Designing a minibinder against bacterial NADH pyrophosphatase

A proline in a helix of bacterial NADH pyrophosphatase marked the site addressed by this 91-residue minibinder. Around it lay the rest of that helix, several loops and the target's C-terminal tail. All structures and binding effects described here were computed, and none was measured.

Target sequence: MEKFKIIPAVYLTVIKDNKILLSLRSNTGYCDGMYSFIAGHVESNESVTCAMSREAKEEAAIQIDPKNLKVLLTMHRKTPNSDWVDFFLKADSIKGVFKNMEPKKCKELKFFDLNNLPQNIVPNVLRAIECIQKEISFVEFGW

Starting binder sequence: DDDDDDDDDDDDSEEWFQMILQFVKPALERYKETESYKAFRRYFSAAFRMLEQFAEKNGKDLKEAEKELYEFAKENFPPEELKEFIKLAKQ

Structure prediction before any mutation:
């Protein structure tokens, strides 16, 4: 019997001085014109923290030792096409300066005040921000 | 499998309707949990924008989606909230 499969994804939560880092999606074919986190899929034979470190380097030119990553929130998410497990991670230590390394797919990489967030945030990311601020560590989304 | 040339059209409509429902479920979940119309509107606006992009990319008819959302709303909202829901869905 073939087992049900679910897609693991990683999202980087960067909060500093009451501001949160958001990435404006562009030319990706999904949620374009909306803010999300630095994020990506977990690949074959890749751990969650290694995937997050890789995506942070590819998208923002920053270095994060996987040992410095902690999961803040796990989200079991239903979408029209697939079921997902989203891991939202924070880093205790980051090396480098955030740079937009994928300008064709990310129009802007910017810190926003947590008290003045943009209206066009991708829904699962919006829910994640709420959960993380309330110290909720697990949520089901879209069920 | 053997007699009807139009099966694909009916299947597409049902799949499209189920996809529409999946886009709006997060907004409904937040409303059920908080009983806050403000929370519903924020999540619904984001979901509808995503639905518009998906429909455009896949050649789907948004007018059909609006019709199905209206019928769904009639079953889930009081009459006064239904008017607000319809306004929001048309923006």
């Amino acid at each position: 019997m073939e087992k049900f499969k679910i897609i693991p994804a990683v999202y980087l939560t960067v909060i500093k001085d009451n501001k949160i880092l958001l990435s404006l999606r562009s030319n990706t074919g999904y949620c374009d014109g909306m803010y999300s986190f630095i994020a990506g899929h977990v690949e074959s034979n890749e751990s969650v923290t290694c995937a997050m470190s890789r995506e942070a380097k590819e998208e923002a030119a920053i270095q994060i030792d996987p040992k410095n990553l902690k999961v803040l929130l796990t989200m079991h998410r239903k979408t029209p096409n697939s079921d997902w497990v989203d891991f939202f991670l924070k880093a205790d230590s980051i090396k480098g300066v955030f740079k937009n390394m994928e300008p064709k797919k990310c129009k802007e990489l910017k810190f926003f005040d947590l008290n003045n967030l943009p209206q066009n945030i991708v829904p699962n990311v919006l829910r994640a921000i709420e959960c993380i601020q309330k110290e909720i560590s697990f949520v089901e989304f879209g069920w | 499998d053997d007699d009807d040339d139009d099966d694909d059209d009916d299947d597409d409509s049902e799949e499209w309707f189920q996809m529409i429902l999946q886009f709006v479920k997060p907004a409904l979940e937040r409303y059920k949990e908080t009983e806050s119309y403000k929370a519903f509107r924020r999540y619904f606006s984001a979901a509808f924008r995503m639905l518009e992009q998906f429909a455009e990319k896949n050649g789907k008819d948004l007018k059909e989606a609006e019709k199905e959302l209206y019928e769904f709303a009639k079953e889930n909202f009081p009459p006064e909230e239904l008017k607000e829901f319809i306004k929001l869905a048309k923006q």

In the starting model, binder helix 2 covered that proline, P123, with Y43, A46 and M50. Binder Y43 also reached target L126, R127, E130 and F141. Helix 1 ran from target K78 and P80, past the tail, to target R127 and E130. Each variant was made from, and compared with, the working design, meaning the best one found up to that point.

1. Y37E replaced a tyrosine on binder helix 2 that had no stable contact with the target. In this variant, the predicted interaction was strengthened, and the change was kept. The glutamate made no stable contact either, but binder Q18 now touched target P80, and binder F23 moved from target P80 to P123. Binder Y43 lost some contact with target R127 and E130. The benefit was presumably indirect.

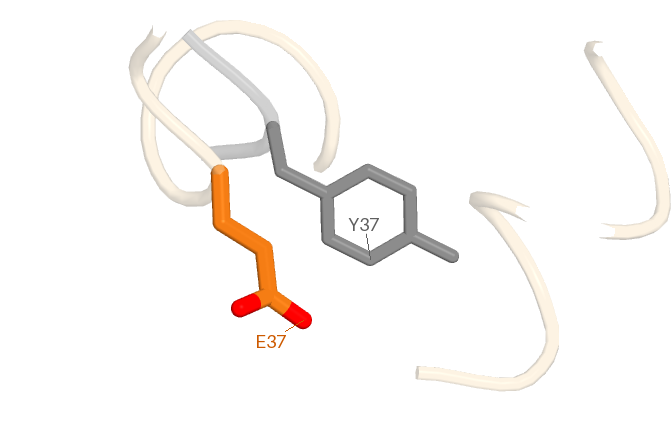
Y37E, with the old side chain in gray and the new in orange; target residues, blue in other close-ups, were too distant to draw. Only one of the repeated predictions is pictured each time, with dashes for its possible hydrogen bonds; the text counts only contacts that most of the models share.

2. E33P put proline into binder helix 1, replacing a glutamate that only grazed target R127 in the working design. With E33P introduced, the computed affinity fell sharply, and the change was dropped. The binder could no longer be placed reliably on the target. Proline lacks the backbone amide hydrogen that a helix uses for hydrogen bonding, so it may have distorted helix 1.

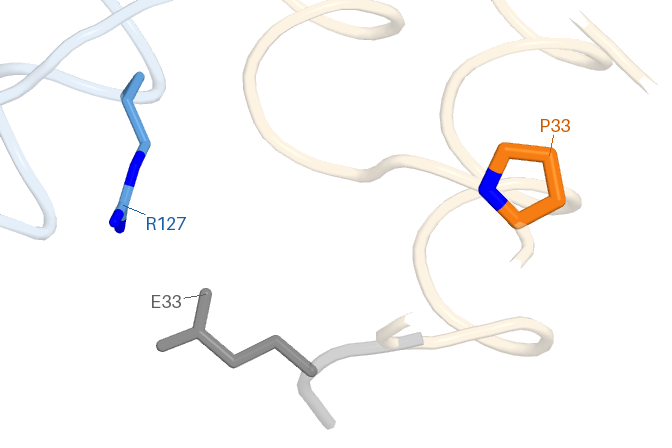
E33P near target R127, with the variant laid onto the earlier design's pose.

3. E33I exchanged the same glutamate, at the edge of target R127, for isoleucine. The modelled interaction suffered, and E33 stayed. The binder's placement was again uncertain. Both replacements removed a negative charge near the target arginine, which suggested that the charge mattered even with little direct contact, although effects on the helix were also possible.

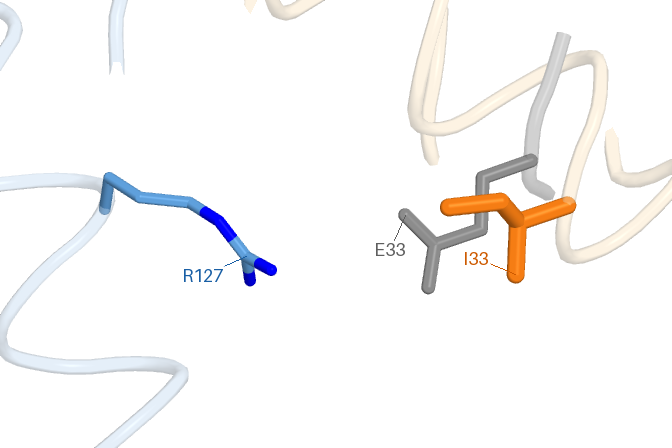
E33I beside target R127.

4. P26E+E29D altered helix 1 where it faced the target's tail: binder P26 had rested against target F141 and G142, and binder E29 had brushed G142. In this variant, the predicted interaction was strengthened, and both changes entered the working design. E26 still touched target F141, while D29 had no lasting contact. Binder M19 reached target T79, and binder Y43 recovered its hydrogen bond to the target R127 backbone and its packing against E130, although binder R30 lost its salt bridge to E130. Removing a proline may have made the helix more regular, but neither change was tested alone.

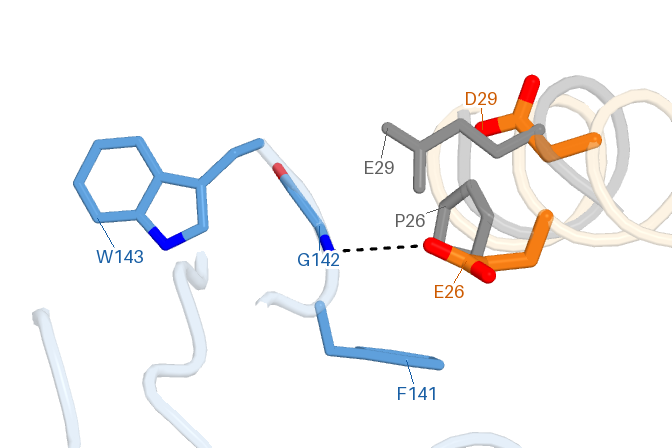
P26E+E29D with target F141, G142 and W143.

5. R49F replaced a helix 2 arginine that lay against target M34 and N120. With R49F introduced, the expected affinity held about steady, and the arginine was retained. The phenylalanine touched the same residues plus target G33, but the binder shifted and its Q53 lost a hydrogen bond to the backbone of target D32. The gain and the loss may have cancelled.

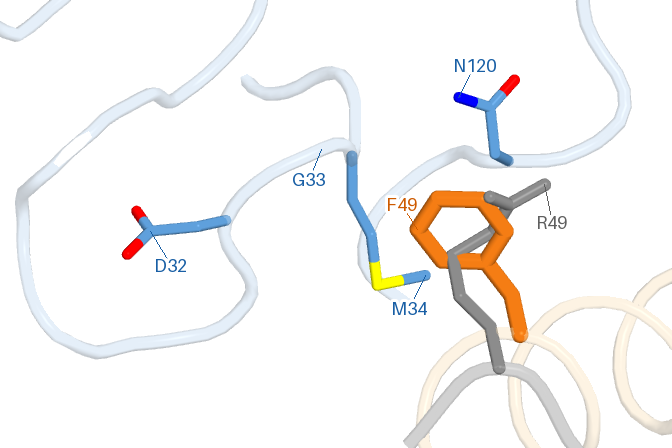
R49F with target D32, G33, M34 and N120.

6. R30W+R42F exchanged two binder arginines for aromatic residues. R30, on helix 1, had leaned on target R127 despite their like charges. R42, on helix 2, had hydrogen-bonded to the backbone of target L117 and P118 and touched L117 and L126. The predicted interaction suffered badly, and the pair was discarded. No dependable binding arrangement emerged. Phenylalanine cannot donate the hydrogen bonds that arginine offers to backbone carbonyls, and tryptophan may have been too bulky, but the loss could not be assigned to either change.

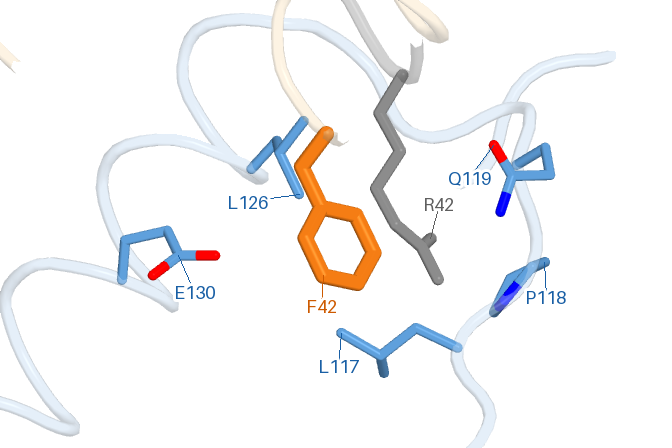
R42F with target L117, P118, Q119, L126 and E130.

7. Q22N shortened a helix 1 glutamine that hydrogen-bonded to the backbone of target K78. In the Q22N variant, the computed interaction was weakened, so the change was not kept. The asparagine only skimmed target K78 and G142, although binder S45 gained a hydrogen bond to target Q119. With one methylene fewer, the amide probably could not reach its backbone partner.

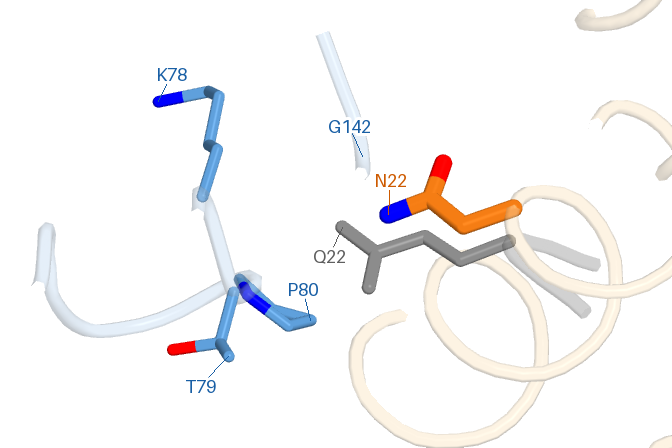
Q22N with target K78, T79, P80 and G142.

8. R49K substituted lysine for the binder arginine next to target M34 and N120. The predicted affinity held roughly level, and the working design stayed as it was. The lysine lay against target G33 and M34. Arginine, phenylalanine and lysine all touched that methionine and fared alike, suggesting that this position supplied packing surface more than a particular charge.

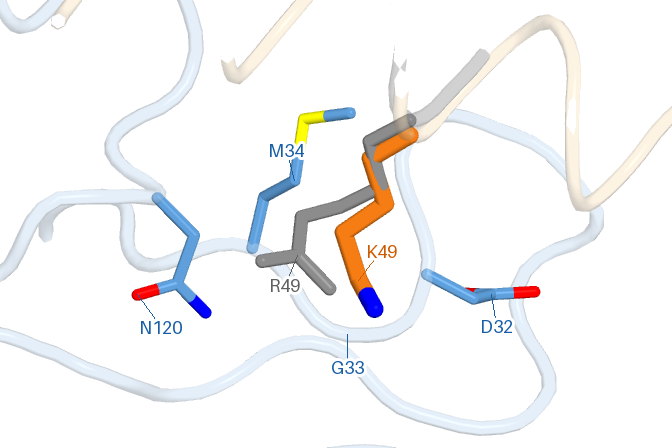
R49K with target D32, G33, M34 and N120.

9. A46F enlarged the helix 2 alanine that sat on target P123. The modelled interaction suffered, and the alanine remained. The ring met target Q119, I121 and L126 instead of the proline, and the binder shifted. Binder R42 gained a salt bridge to target E130, but binder M19 left target T79 and P80 for C31, and binder E15 lost a hydrogen bond to target N81. There was probably too little room over P123, so fitting the ring displaced helix 1 from the target loop.

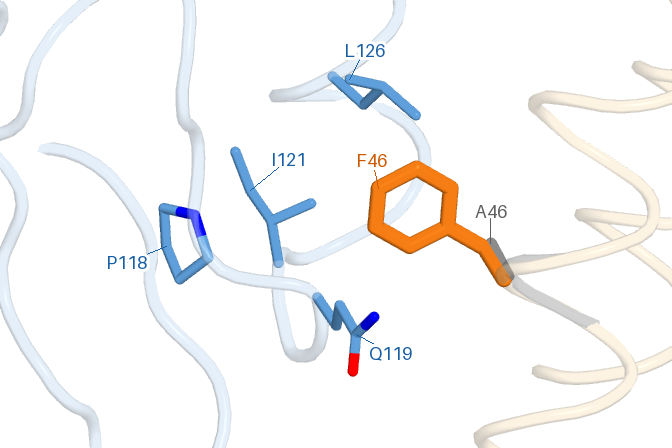
A46F with target P118, Q119, I121 and L126, with the old binder laid onto the new pose.

10. Q18M replaced a helix 1 glutamine in contact with target P80. In this variant, the predicted interaction was essentially preserved, and the change was not adopted. Methionine also touched P80, and binder Q22 added a hydrogen bond to the backbone of target G142. A polar and a nonpolar side chain of similar length apparently served this contact equally well.

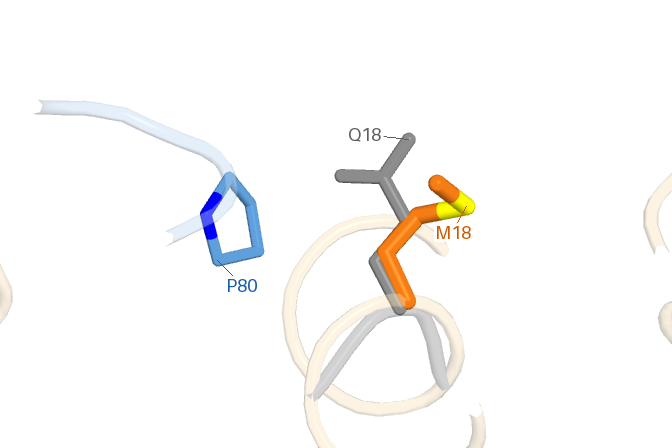
Q18M beside target P80.

11. T34S removed a methyl group from a helix 1 threonine with no persistent target contact. With T34S introduced, the computed affinity hardly moved, and the threonine was kept. The serine did not engage the target either, though binder R49 picked up target G33. A conservative change outside the contact surface plausibly had little to disturb.

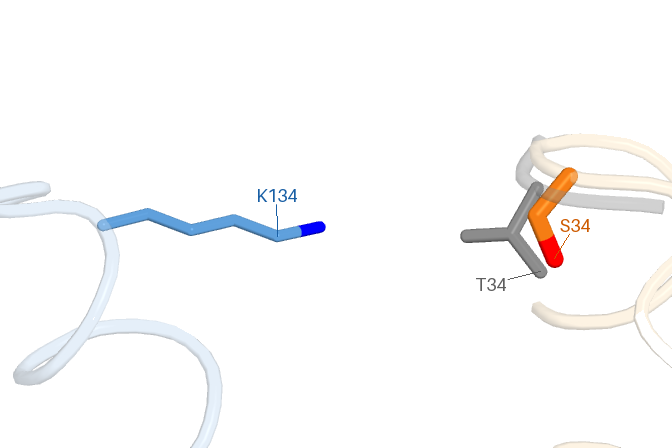
T34S with target K134.

12. Q22H put histidine in place of the binder glutamine bonded to the backbone of target K78. The predicted interaction benefited greatly, and this variant became the working design. H22 kept the hydrogen bond and also nestled against target K78, T79, P80 and G142. Binder F23 reached target Y30, binder K25 bonded to the backbone of target W143, and binder R30 regained its salt bridge to target E130. Contacts from binder E15 to target N81 and binder M19 to target T79 were lost. The imidazole ring seemed to offer the reach that asparagine lacked, along with a broader surface than glutamine between the target's loop and tail.

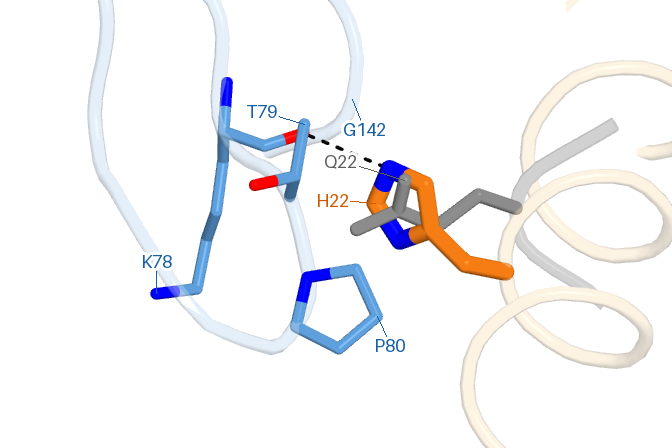
Q22H with target K78, T79, P80 and G142.

13. D4E lengthened an aspartate in the binder's acidic N-terminal loop, where it had no regular partner on the target. In the D4E variant, the modelled interaction was more or less preserved, and the change was left out. The glutamate found no partner either, as might be expected for the same charge on a probably flexible segment.

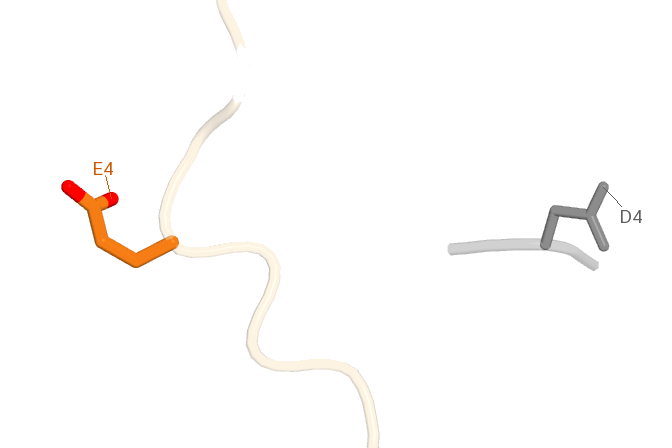
D4E, with the old binder laid onto the new pose and no target residue near enough to draw.

14. F23T replaced the helix 1 phenylalanine that lay against target Y30, C31 and P123. With F23T introduced, the predicted affinity fell steeply, and F23 was retained. Threonine reached only P123, and the binder moved. Binder H22 lost its hydrogen bond to target K78 and its contact with T79 and P80, bonding to the G142 backbone instead, while binder E15 met target P80 and N81. The large ring had probably both covered a hydrophobic patch and held helix 1 in position for H22.

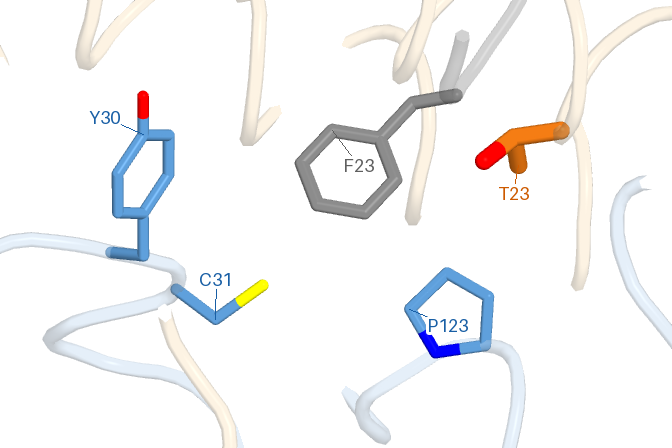
F23T with target Y30, C31 and P123.

15. D1S changed the binder's first residue, an aspartate without a stable target contact. The computed interaction was largely unaffected, and the change was not carried forward. In the model, the serine's backbone hydrogen-bonded to the backbone of target A39 and to target E59, away from the main site. Such bonds from a loose chain end may have been too fleeting to matter.

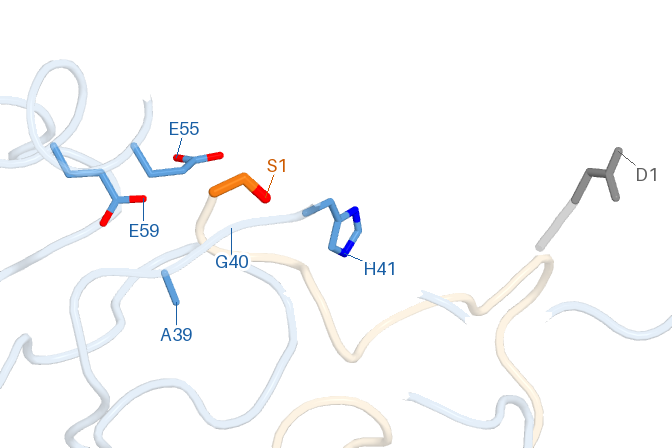
D1S with target A39, G40, H41, E55 and E59, with the old binder laid onto the new pose.

16. D2G+R49F replaced a binder loop aspartate with no lasting target contact and the helix 2 arginine resting on target M34. In this variant, the predicted interaction was weakened, and neither change was kept. F49 again touched target G33, M34 and N120. However, binder F23 lost target Y30, binder A46 lost target M34, and binder S45 lost a hydrogen bond to the target Q119 backbone. R49F alone had been neutral in an earlier working design, so the cause could have been the glycine, the combination, or a poorer fit of F49 once H22 was present.

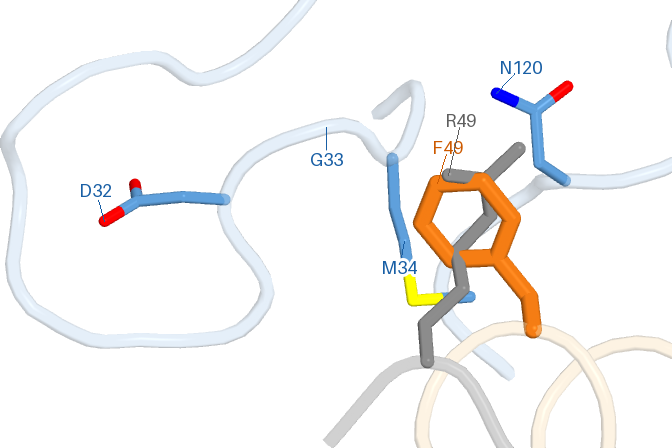
R49F, from the D2G+R49F variant, with target D32, G33, M34 and N120.

The best design overall was variant 12, which carried Q22H+P26E+E29D+Y37E. It was predicted to bind far better than the starting design, and its interface was modelled with confidence.

Final binder sequence: DDDDDDDDDDDDSEEWFQMILHFVKEALDRYKETESEKAFRRYFSAAFRMLEQFAEKNGKDLKEAEKELYEFAKENFPPEELKEFIKLAKQ

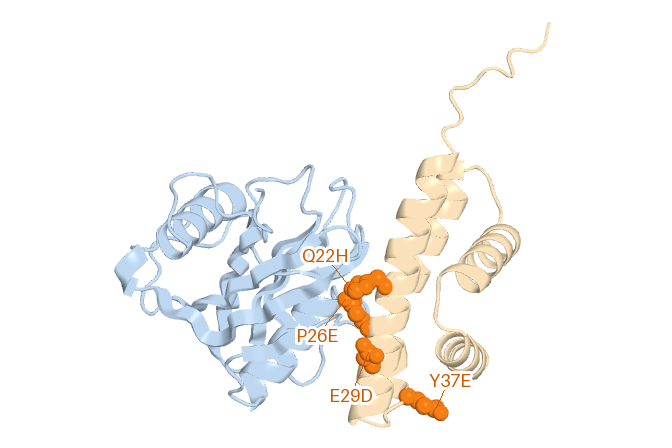
The whole final complex, with the target in pale blue, the binder in pale orange and the side chains that differed from the start as orange spheres.

The predictions favored a binder that covered target P123 closely while also holding the K78–P80 loop and the tail. The clearest preferences were for histidine at binder position 22, combining a backbone hydrogen bond with packing, a large aromatic residue at 23 against target Y30, C31 and P123, and a small residue at 46 over the proline. Binder Y43 spanned the target helix and F141, though it was never varied. Binder R30 and R42 supplied a salt bridge to target E130 and a hydrogen bond to the P118 backbone, and were tested only together.

Around that core, the models favored glutamate at binder positions 33 and 37, and E26 with D29 as a pair. Binder positions 1, 4, 18, 34 and 49 tolerated the single changes tried without clear gain. The predictions argued against shortening the side chain at 22, shrinking 23, adding bulk at 46, placing proline or isoleucine at 33, making both 30 and 42 aromatic, or combining glycine at 2 with phenylalanine at 49.